User: My target is the MSP domain of mouse Motile sperm domain-containing protein 1: PVFVFPTELIFYADDQSTHKQVLTLYNPYEFALKFKVLCTTPNKYVVVDAAGAVKPQCCVDIVIRHRDVRSCHYGVIDKFRLQVSEQSQRKALGRKEVIATLLPSAKEQQKEEEEKRIKEHLTESVFF
My starting design is a 63-residue minibinder: MERLLEFMTEQERRLFREWFREAERLRDAGEDPYAADYLEALMDKIIEKALERRAEARAKAAQ

Co-folded model of the target and the binder:
């Protein structure tokens, strides 16, 4: 398995502090790992570092910055895939996906979640 | 590069190793994928707690 945290990133257009987020990859093995980070929308993000190695029993922080917070991207689900292999043998060990979403406002997200929950309650028309 | 083990308790380290080995055994044998998923969820929680402790330590060091 691949141990990367968190597995969901939420960026808020109105909250600059959310525009830089960190993924941490942990290596539970007694051998070094190599990793590579792929993204479905590479023009929206800067990933540092997108490839590297992790020593045994260590972790590495991978920085993801959102660089295109325009409203046309609101609500679109982007994906990162971390691919992990054994460094010395280049043997693939696994992959993990992390989803990323840009939302307009932390306050509006809270409001929209409440409205969605209420709407879902009201539209739970499946009583059959 | 940082050793995350220093942010785990001794019991957490032991449990993680035991669960990791068992989950690998189950997946390699093609047995009970639900049980392997459950063990991985437990391992995830240990790492999440360790990362929280690391964040607290980093905040103190930045004061």
């Amino acid at each position: 398995p691949v141990f990367v945290f968190p597995t969901e990133l939420i960026f808020y257009a109105d909250d600059q502090s959310t525009h830089k987020q960190v993924l941490t990859l942990y290596n539970p093995y007694e051998f070094a790992l190599k990793f590579k980070v792929l993204c479905t929308t590479p023009n929206k993000y800067v990933v540092v570092d997108a490839a590297g190695a992790v020593k045994p029993q260590c972790c590495v922080d991978i920085v993801i910055r959102h660089r295109d917070v325009r409203s046309c991207h609101y609500g679109v689900i982007d994906k990162f895939r971390l691919q992990v292999s054994e460094q010395s043998q280049r043997k693939a060990l696994g992959r993990k996906e992390v989803i990323a979403t840009l939302l307009p406002s932390a306050k509006e997200q809270q409001k929209e979640e409440e409205e969605k929950r209420i709407k879902e309650h009201l539209t739970e028309s499946v009583f059959f | 590069m940082e050793r995350l083990l220093e942010f785990m308790t001794e019991q957490e380290r032991r449990l993680f190793r035991e669960w990791f080995r068992e989950a690998e055994r189950l997946r390699d044998a093609g047995e009970d994928p639900y049980a392997a998923d459950y063990l991985e969820a437990l391992m995830d929680k240990i790492i999440e707690k360790a990362l929280e402790r690391r964040a607290e330590a980093r905040a103190k060091a930045a004061q």
Where does it sit?

Advisor: It covers a site made mostly of strands. The binder's two helices lie over target F3, F5, Y26 and P28, presenting F16, F20, M43, I47 and L51. Its N-terminal loop runs along target V54 to C59, and its R54 and R58 form salt bridges with target D61. All structures and binding effects here are computed, not measured.

User: What happens to binding if we go with F16W+E40A?

Advisor: It is predicted to get much weaker. In the binder's first helix, W16 touches target F3, Y26 and P28, as F16 does. In the second, A40 gives up the contact with target P1, which binder F20 also loses. The bulkier ring may fit poorly, but the two effects can't be separated.

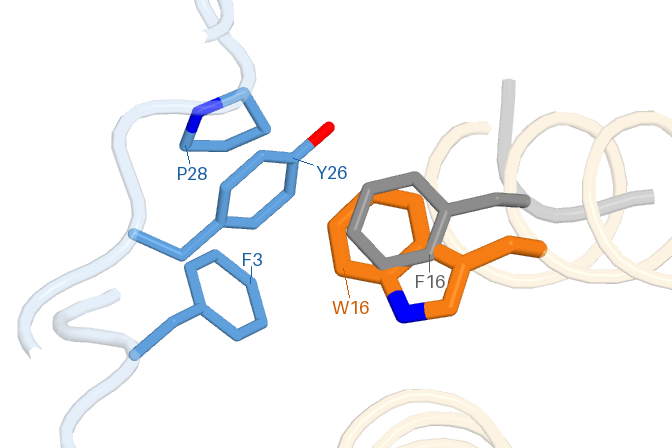
F16W beside target F3, Y26 and P28, with the old side chain gray, the new one orange and target residues blue. The close-ups each come from a single predicted structure, whose polar contacts are dashed; the text counts only contacts that most of the models share.

User: If the starting design acquires M1Y, which direction does binding move?

Advisor: Downward, according to the prediction. Binder M1 rests against target V54, K55 and C58, whereas tyrosine reaches only target V60. The backbone hydrogen bond between binder E2 and target C59 also disappears, suggesting that the rigid ring displaces the loop.

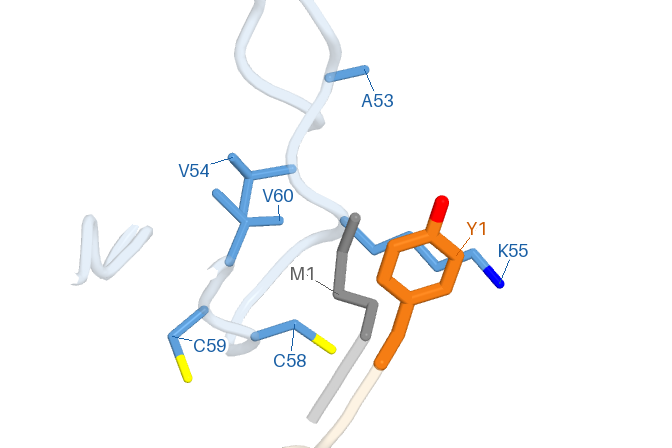
M1Y with target V54, K55, C58 and V60.

User: Is M1Q+D44W a favourable change for binding?

Advisor: It is predicted to be neutral, so neither substitution is kept. Binder Q1 hydrogen bonds to the backbone of target A53 and K55. On the second helix, W44 extends from target F5 to F3, V4 and T7, but binder F20 loses target F3 and binder I47 loses target F5. Gains and losses may cancel.

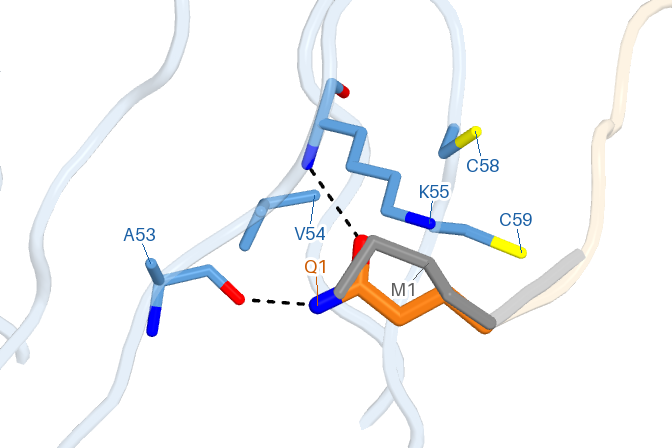
M1Q with target A53, V54, K55 and C58.

User: What does L51Y do to binding?

Advisor: Predicted binding weakens. This second-helix position keeps target F5 and T24, adding contact with target P6 and a hydrogen bond to the backbone of target V22. However, binder M1 loses target V54 and C58, and binder E2 loses its bond to target C59, which may outweigh the local gains.

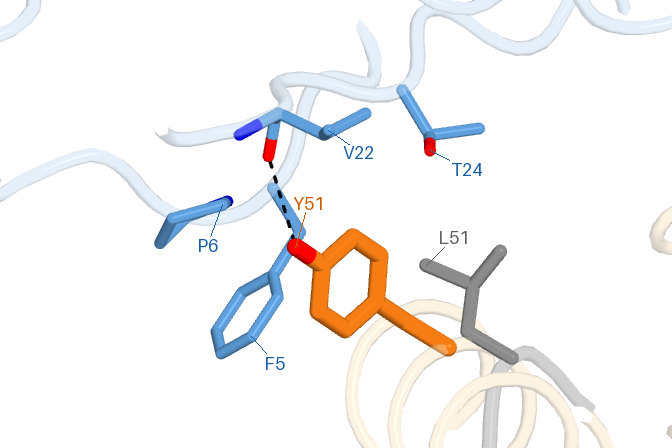
L51Y among target F5, P6, V22 and T24.

User: Which way would binding move with F16Y?

Advisor: Sharply downward, in the model. Tyrosine hydrogen bonds to target Y26 and Q57 but no longer lies against target F3 and P28. Satisfying the added hydroxyl may draw the ring out of its hydrophobic seat. The binder's backbone bond to target C59 is lost too.

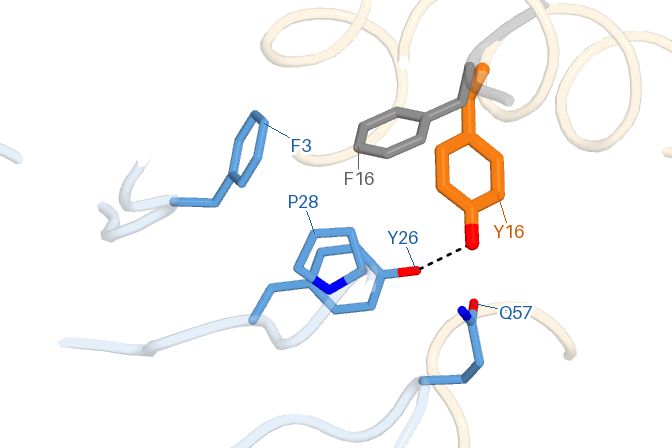
F16Y with target F3, Y26, P28 and Q57.

User: Could you say whether E24V is favourable?

Advisor: Yes, it is predicted to be, and this becomes the best design so far. In the first helix, E24 only grazes target Y29, and V24 only grazes target P1. Elsewhere, binder M8 gains contact with target Y26. Removing a charge beside a nonpolar patch may help, though such slight contacts explain little.

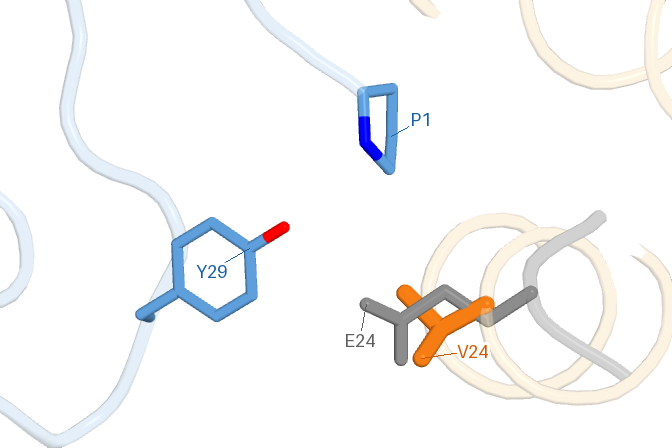
E24V near target P1 and Y29.

User: With V24 in place, what happens if we go with M1Q+E2D?

Advisor: Predicted binding improves, and both are carried forward. Where methionine offers only packing, the amide of Q1 hydrogen bonds to the backbone of target A53 and K55, while the residue touches target V54 and V60. Binder D2 preserves the backbone bond to target C59. The new bonds are a plausible cause, but the gain belongs to the pair.

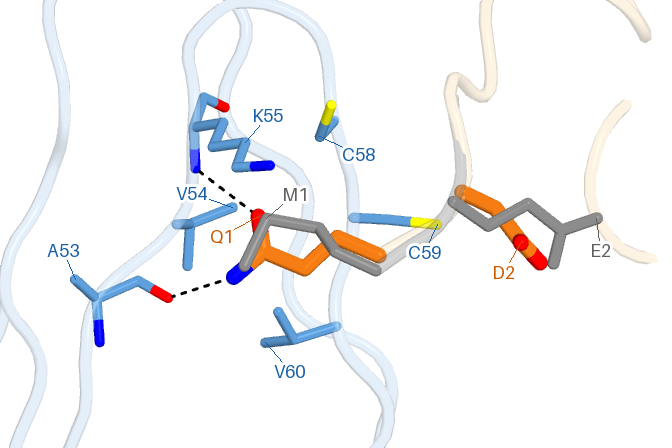
M1Q+E2D alongside target A53, V54, K55, C59 and V60.

User: Suppose the best design so far acquires E40F+I47S. Where does binding go?

Advisor: It is expected to fall. Binder F40 touches target F3 as well as P1. But I47, on the second helix, spans target F3, F5 and Y26, and serine retains only F5. A small polar side chain probably covers this aromatic patch poorly, although F40 may share the blame.

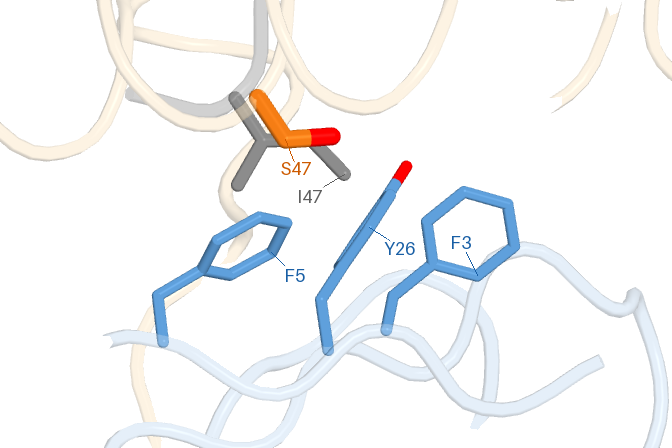
I47S facing target F3, F5 and Y26.

User: Is L5P+Y34E+I47V favourable?

Advisor: Yes, computed binding improves, and all three join the best design so far. Binder V47 reaches the same three target aromatics as isoleucine, while position 34 has no lasting target contact before or after. Binder P5 stays against target Q57, and binder L4 gains a backbone hydrogen bond to that residue. Proline may steady the loop, but its contribution isn't isolated.

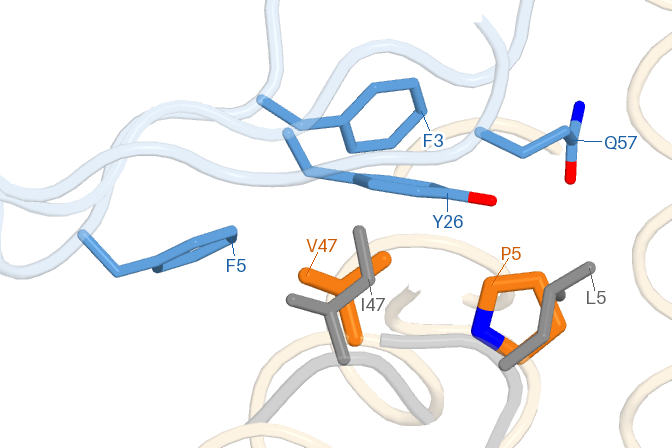
I47V and L5P with target F3, F5, Y26 and Q57.

User: What happens if we add P5A+F16H+W19R?

Advisor: Modelled binding gets much weaker. Binder A5 lets go of target Q57, and H16 trades packing against target F3, Y26 and P28 for a hydrogen bond to Y26. Binder position 19 has no stable target contact either way, though arginine there might disturb the binder's own fold. Any of the three could contribute.

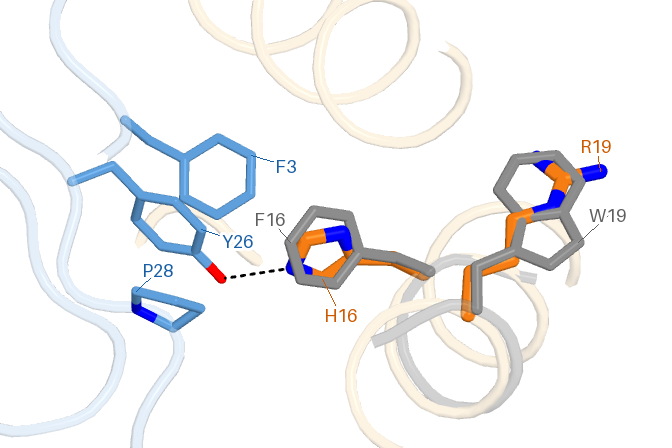
F16H and W19R with target F3, Y26 and P28.

User: In which direction would Q1M+M43F move binding?

Advisor: Far downward, by prediction. Restoring methionine removes the hydrogen bonds to the backbone of target A53 and K55. On the second helix, F43 keeps target F3 and adds target P1, which binder E40 loses. Binder L4 and M8 also shed contacts. Both the missing bonds and crowding by the new ring may matter.

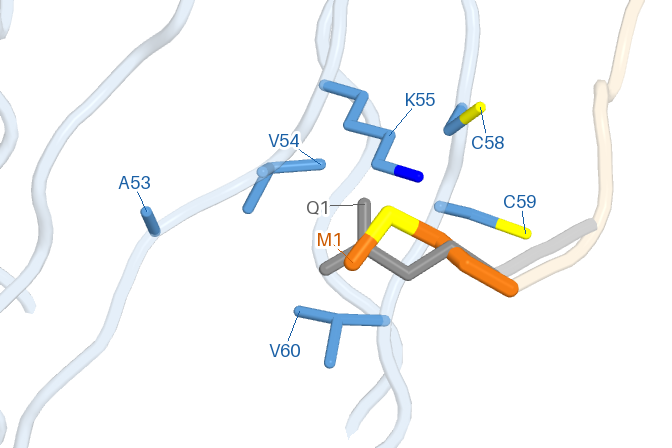
Q1M beside target A53, V54, K55 and C58.

User: Does R54H count as a favourable change?

Advisor: No, it is predicted to be unfavourable. Binder R54, late in the second helix, leans on target C59 and forms a salt bridge with target D61. Histidine keeps neither, probably because it is shorter and mostly uncharged.

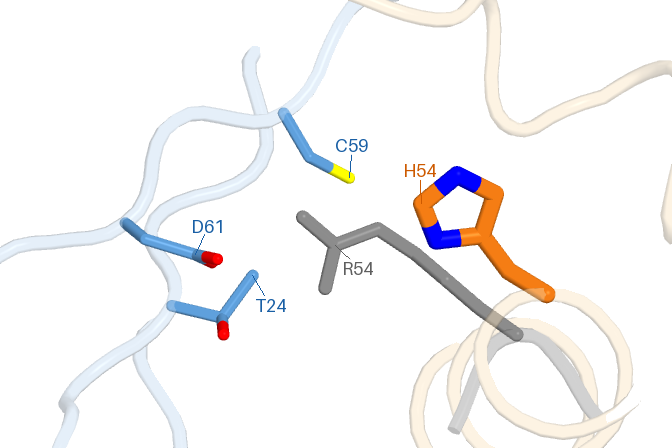
R54H with target T24, C59 and D61.

User: What becomes of binding with E40R?

Advisor: It is roughly unchanged in the prediction, so E40 stays. Either side chain touches target P1, which suggests that the sign of the charge matters little here.

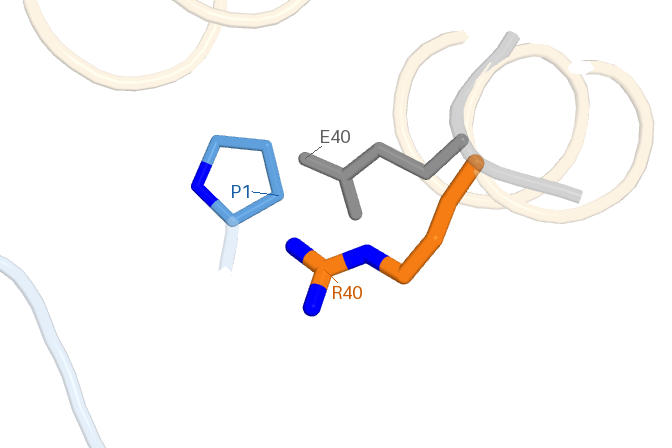
E40R next to target P1.

User: If the best design so far acquires L51M, which way does binding move?

Advisor: Probably nowhere; the prediction stays flat, and L51 is retained. Methionine keeps target F5 and T24 and also reaches target L25 and Y26. This flexible nonpolar chain seems an adequate replacement, but touching more residues brings no evident gain.

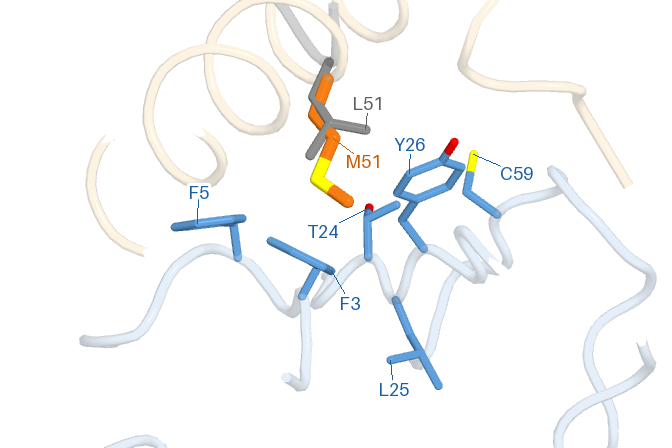
L51M among target F5, T24, L25 and Y26.

User: Would D2M+D44V+L51V be favourable?

Advisor: No, it is predicted to be strongly unfavourable. Binder M2 keeps the backbone bond to target C59, V51 still meets target F5 and T24, and V44 shifts from target F5 to F3. Binder L4 and P5 both lose their hold on target Q57. A loosened loop may be responsible, but no single substitution can be blamed.

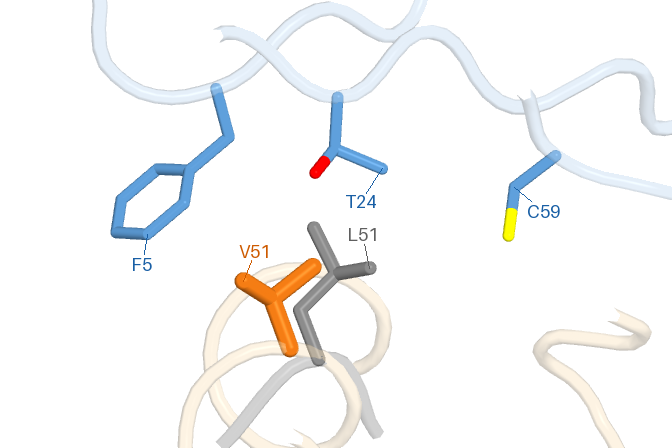
L51V with target F5, T24 and C59.

User: What happens if we go with D44I+R54Y?

Advisor: Computed binding weakens greatly. Binder I44 touches target F3 in addition to F5, but Y54 makes no lasting target contact. The salt bridges from binder positions 54 and 58 to target D61 both vanish, as does the backbone bond from binder D2 to target C59. Together with R54H, this suggests that the arginine matters.

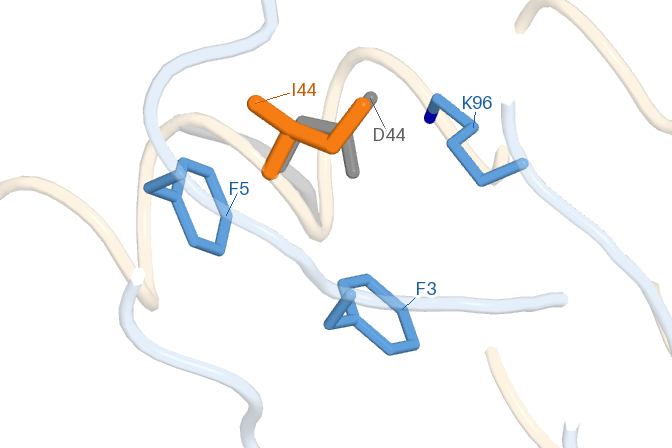
D44I with target F3, F5 and K96.

User: Where would Q1L take binding?

Advisor: Downward, the model says. Leucine's side chain cannot make glutamine's hydrogen bonds to target A53 and K55, and it finds no stable contact in their place. Binder D2 also loses its bond to target C59, so Q1 probably helps pin down the end of the loop.

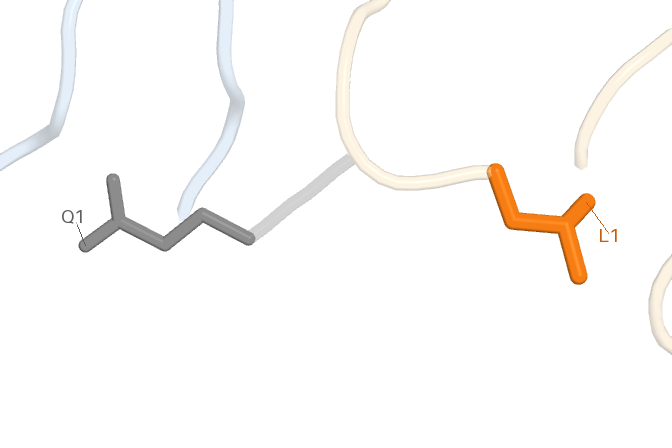
Q1L, with the old binder laid onto the new pose.

User: Is M8I favourable for binding the target?

Advisor: No, predicted binding is weaker. In the binder's loop, M8 reaches target Y26, and isoleucine does not, perhaps because it is shorter and branched. Binder F16 also loses target Y26, and binder L4 loses target C59.

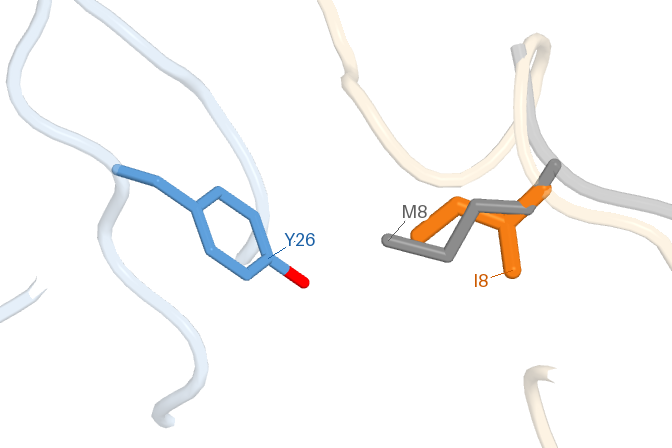
M8I near target Y26.

User: What happens to binding with F16H+E48Q?

Advisor: Very little, by prediction, and the pair is not kept. Binder H16 retains target F3 but loses Y26 and P28, while Q48 on the second helix touches target F5 as glutamate does. The contacts don't explain why this costs so little, and the result cautions against blaming H16 alone for P5A+F16H+W19R.

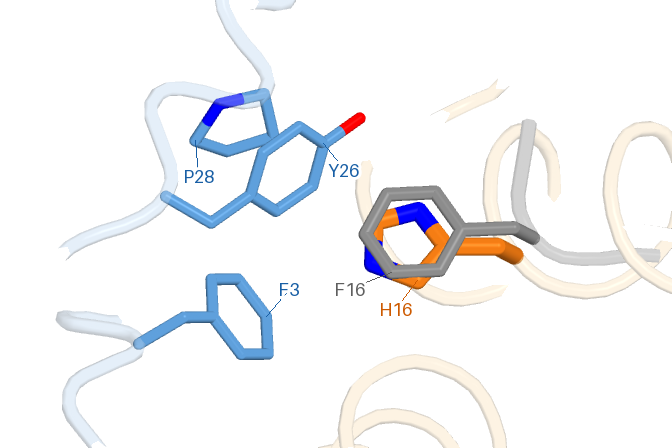
F16H beside target F3, Y26 and P28.

User: Which design is best overall?

Advisor: The one carrying M1Q+E2D+L5P+E24V+Y34E+I47V. It is predicted to bind far better than the start, and its interface is modelled with confidence. Its sequence is: QDRLPEFMTEQERRLFREWFREAVRLRDAGEDPEAADYLEALMDKIVEKALERRAEARAKAAQ

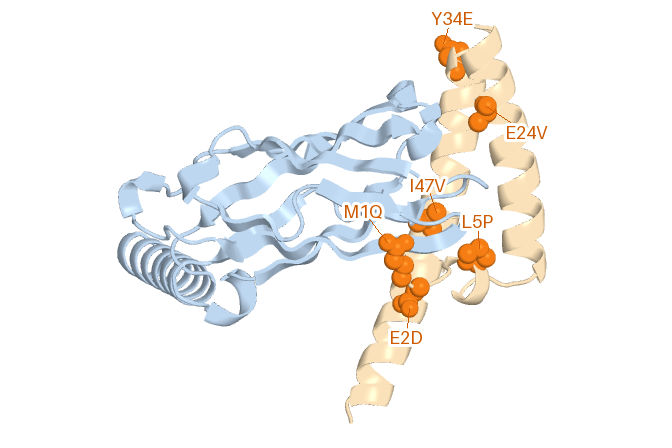
The whole final complex, with the target pale blue, the binder pale orange and side chains that differ from the start as orange spheres.

User: What does this target want from a binder?

Advisor: The predictions favour three features. The first is nonpolar cover for target F3, F5, Y26 and P28, supplied by binder M8, F16, F20, M43, V47 and L51. Phenylalanine is the best-supported choice at 16, though histidine is tolerated alongside Q48. Valine or isoleucine suits 47, and leucine or methionine suits 51.

The second is a loop held by hydrogen bonds. Binder Q1 reaches the backbone of target A53 and K55, while the backbones of binder D2 and L4 pair with target C59 and Q57, with proline following at binder position 5. The third is long, positively charged side chains at binder 54 and 58, facing target D61. Binder position 40, by contrast, accepts either charge.

The predictions argue against tyrosine at binder 1, 16 or 51, leucine at 1, isoleucine at 8 and histidine at 54. Serine at 47, tryptophan at 16 and tyrosine at 54 also look risky, though each appears only in combination. Extra contacts at one position are best judged by whether the rest of the interface stays in place.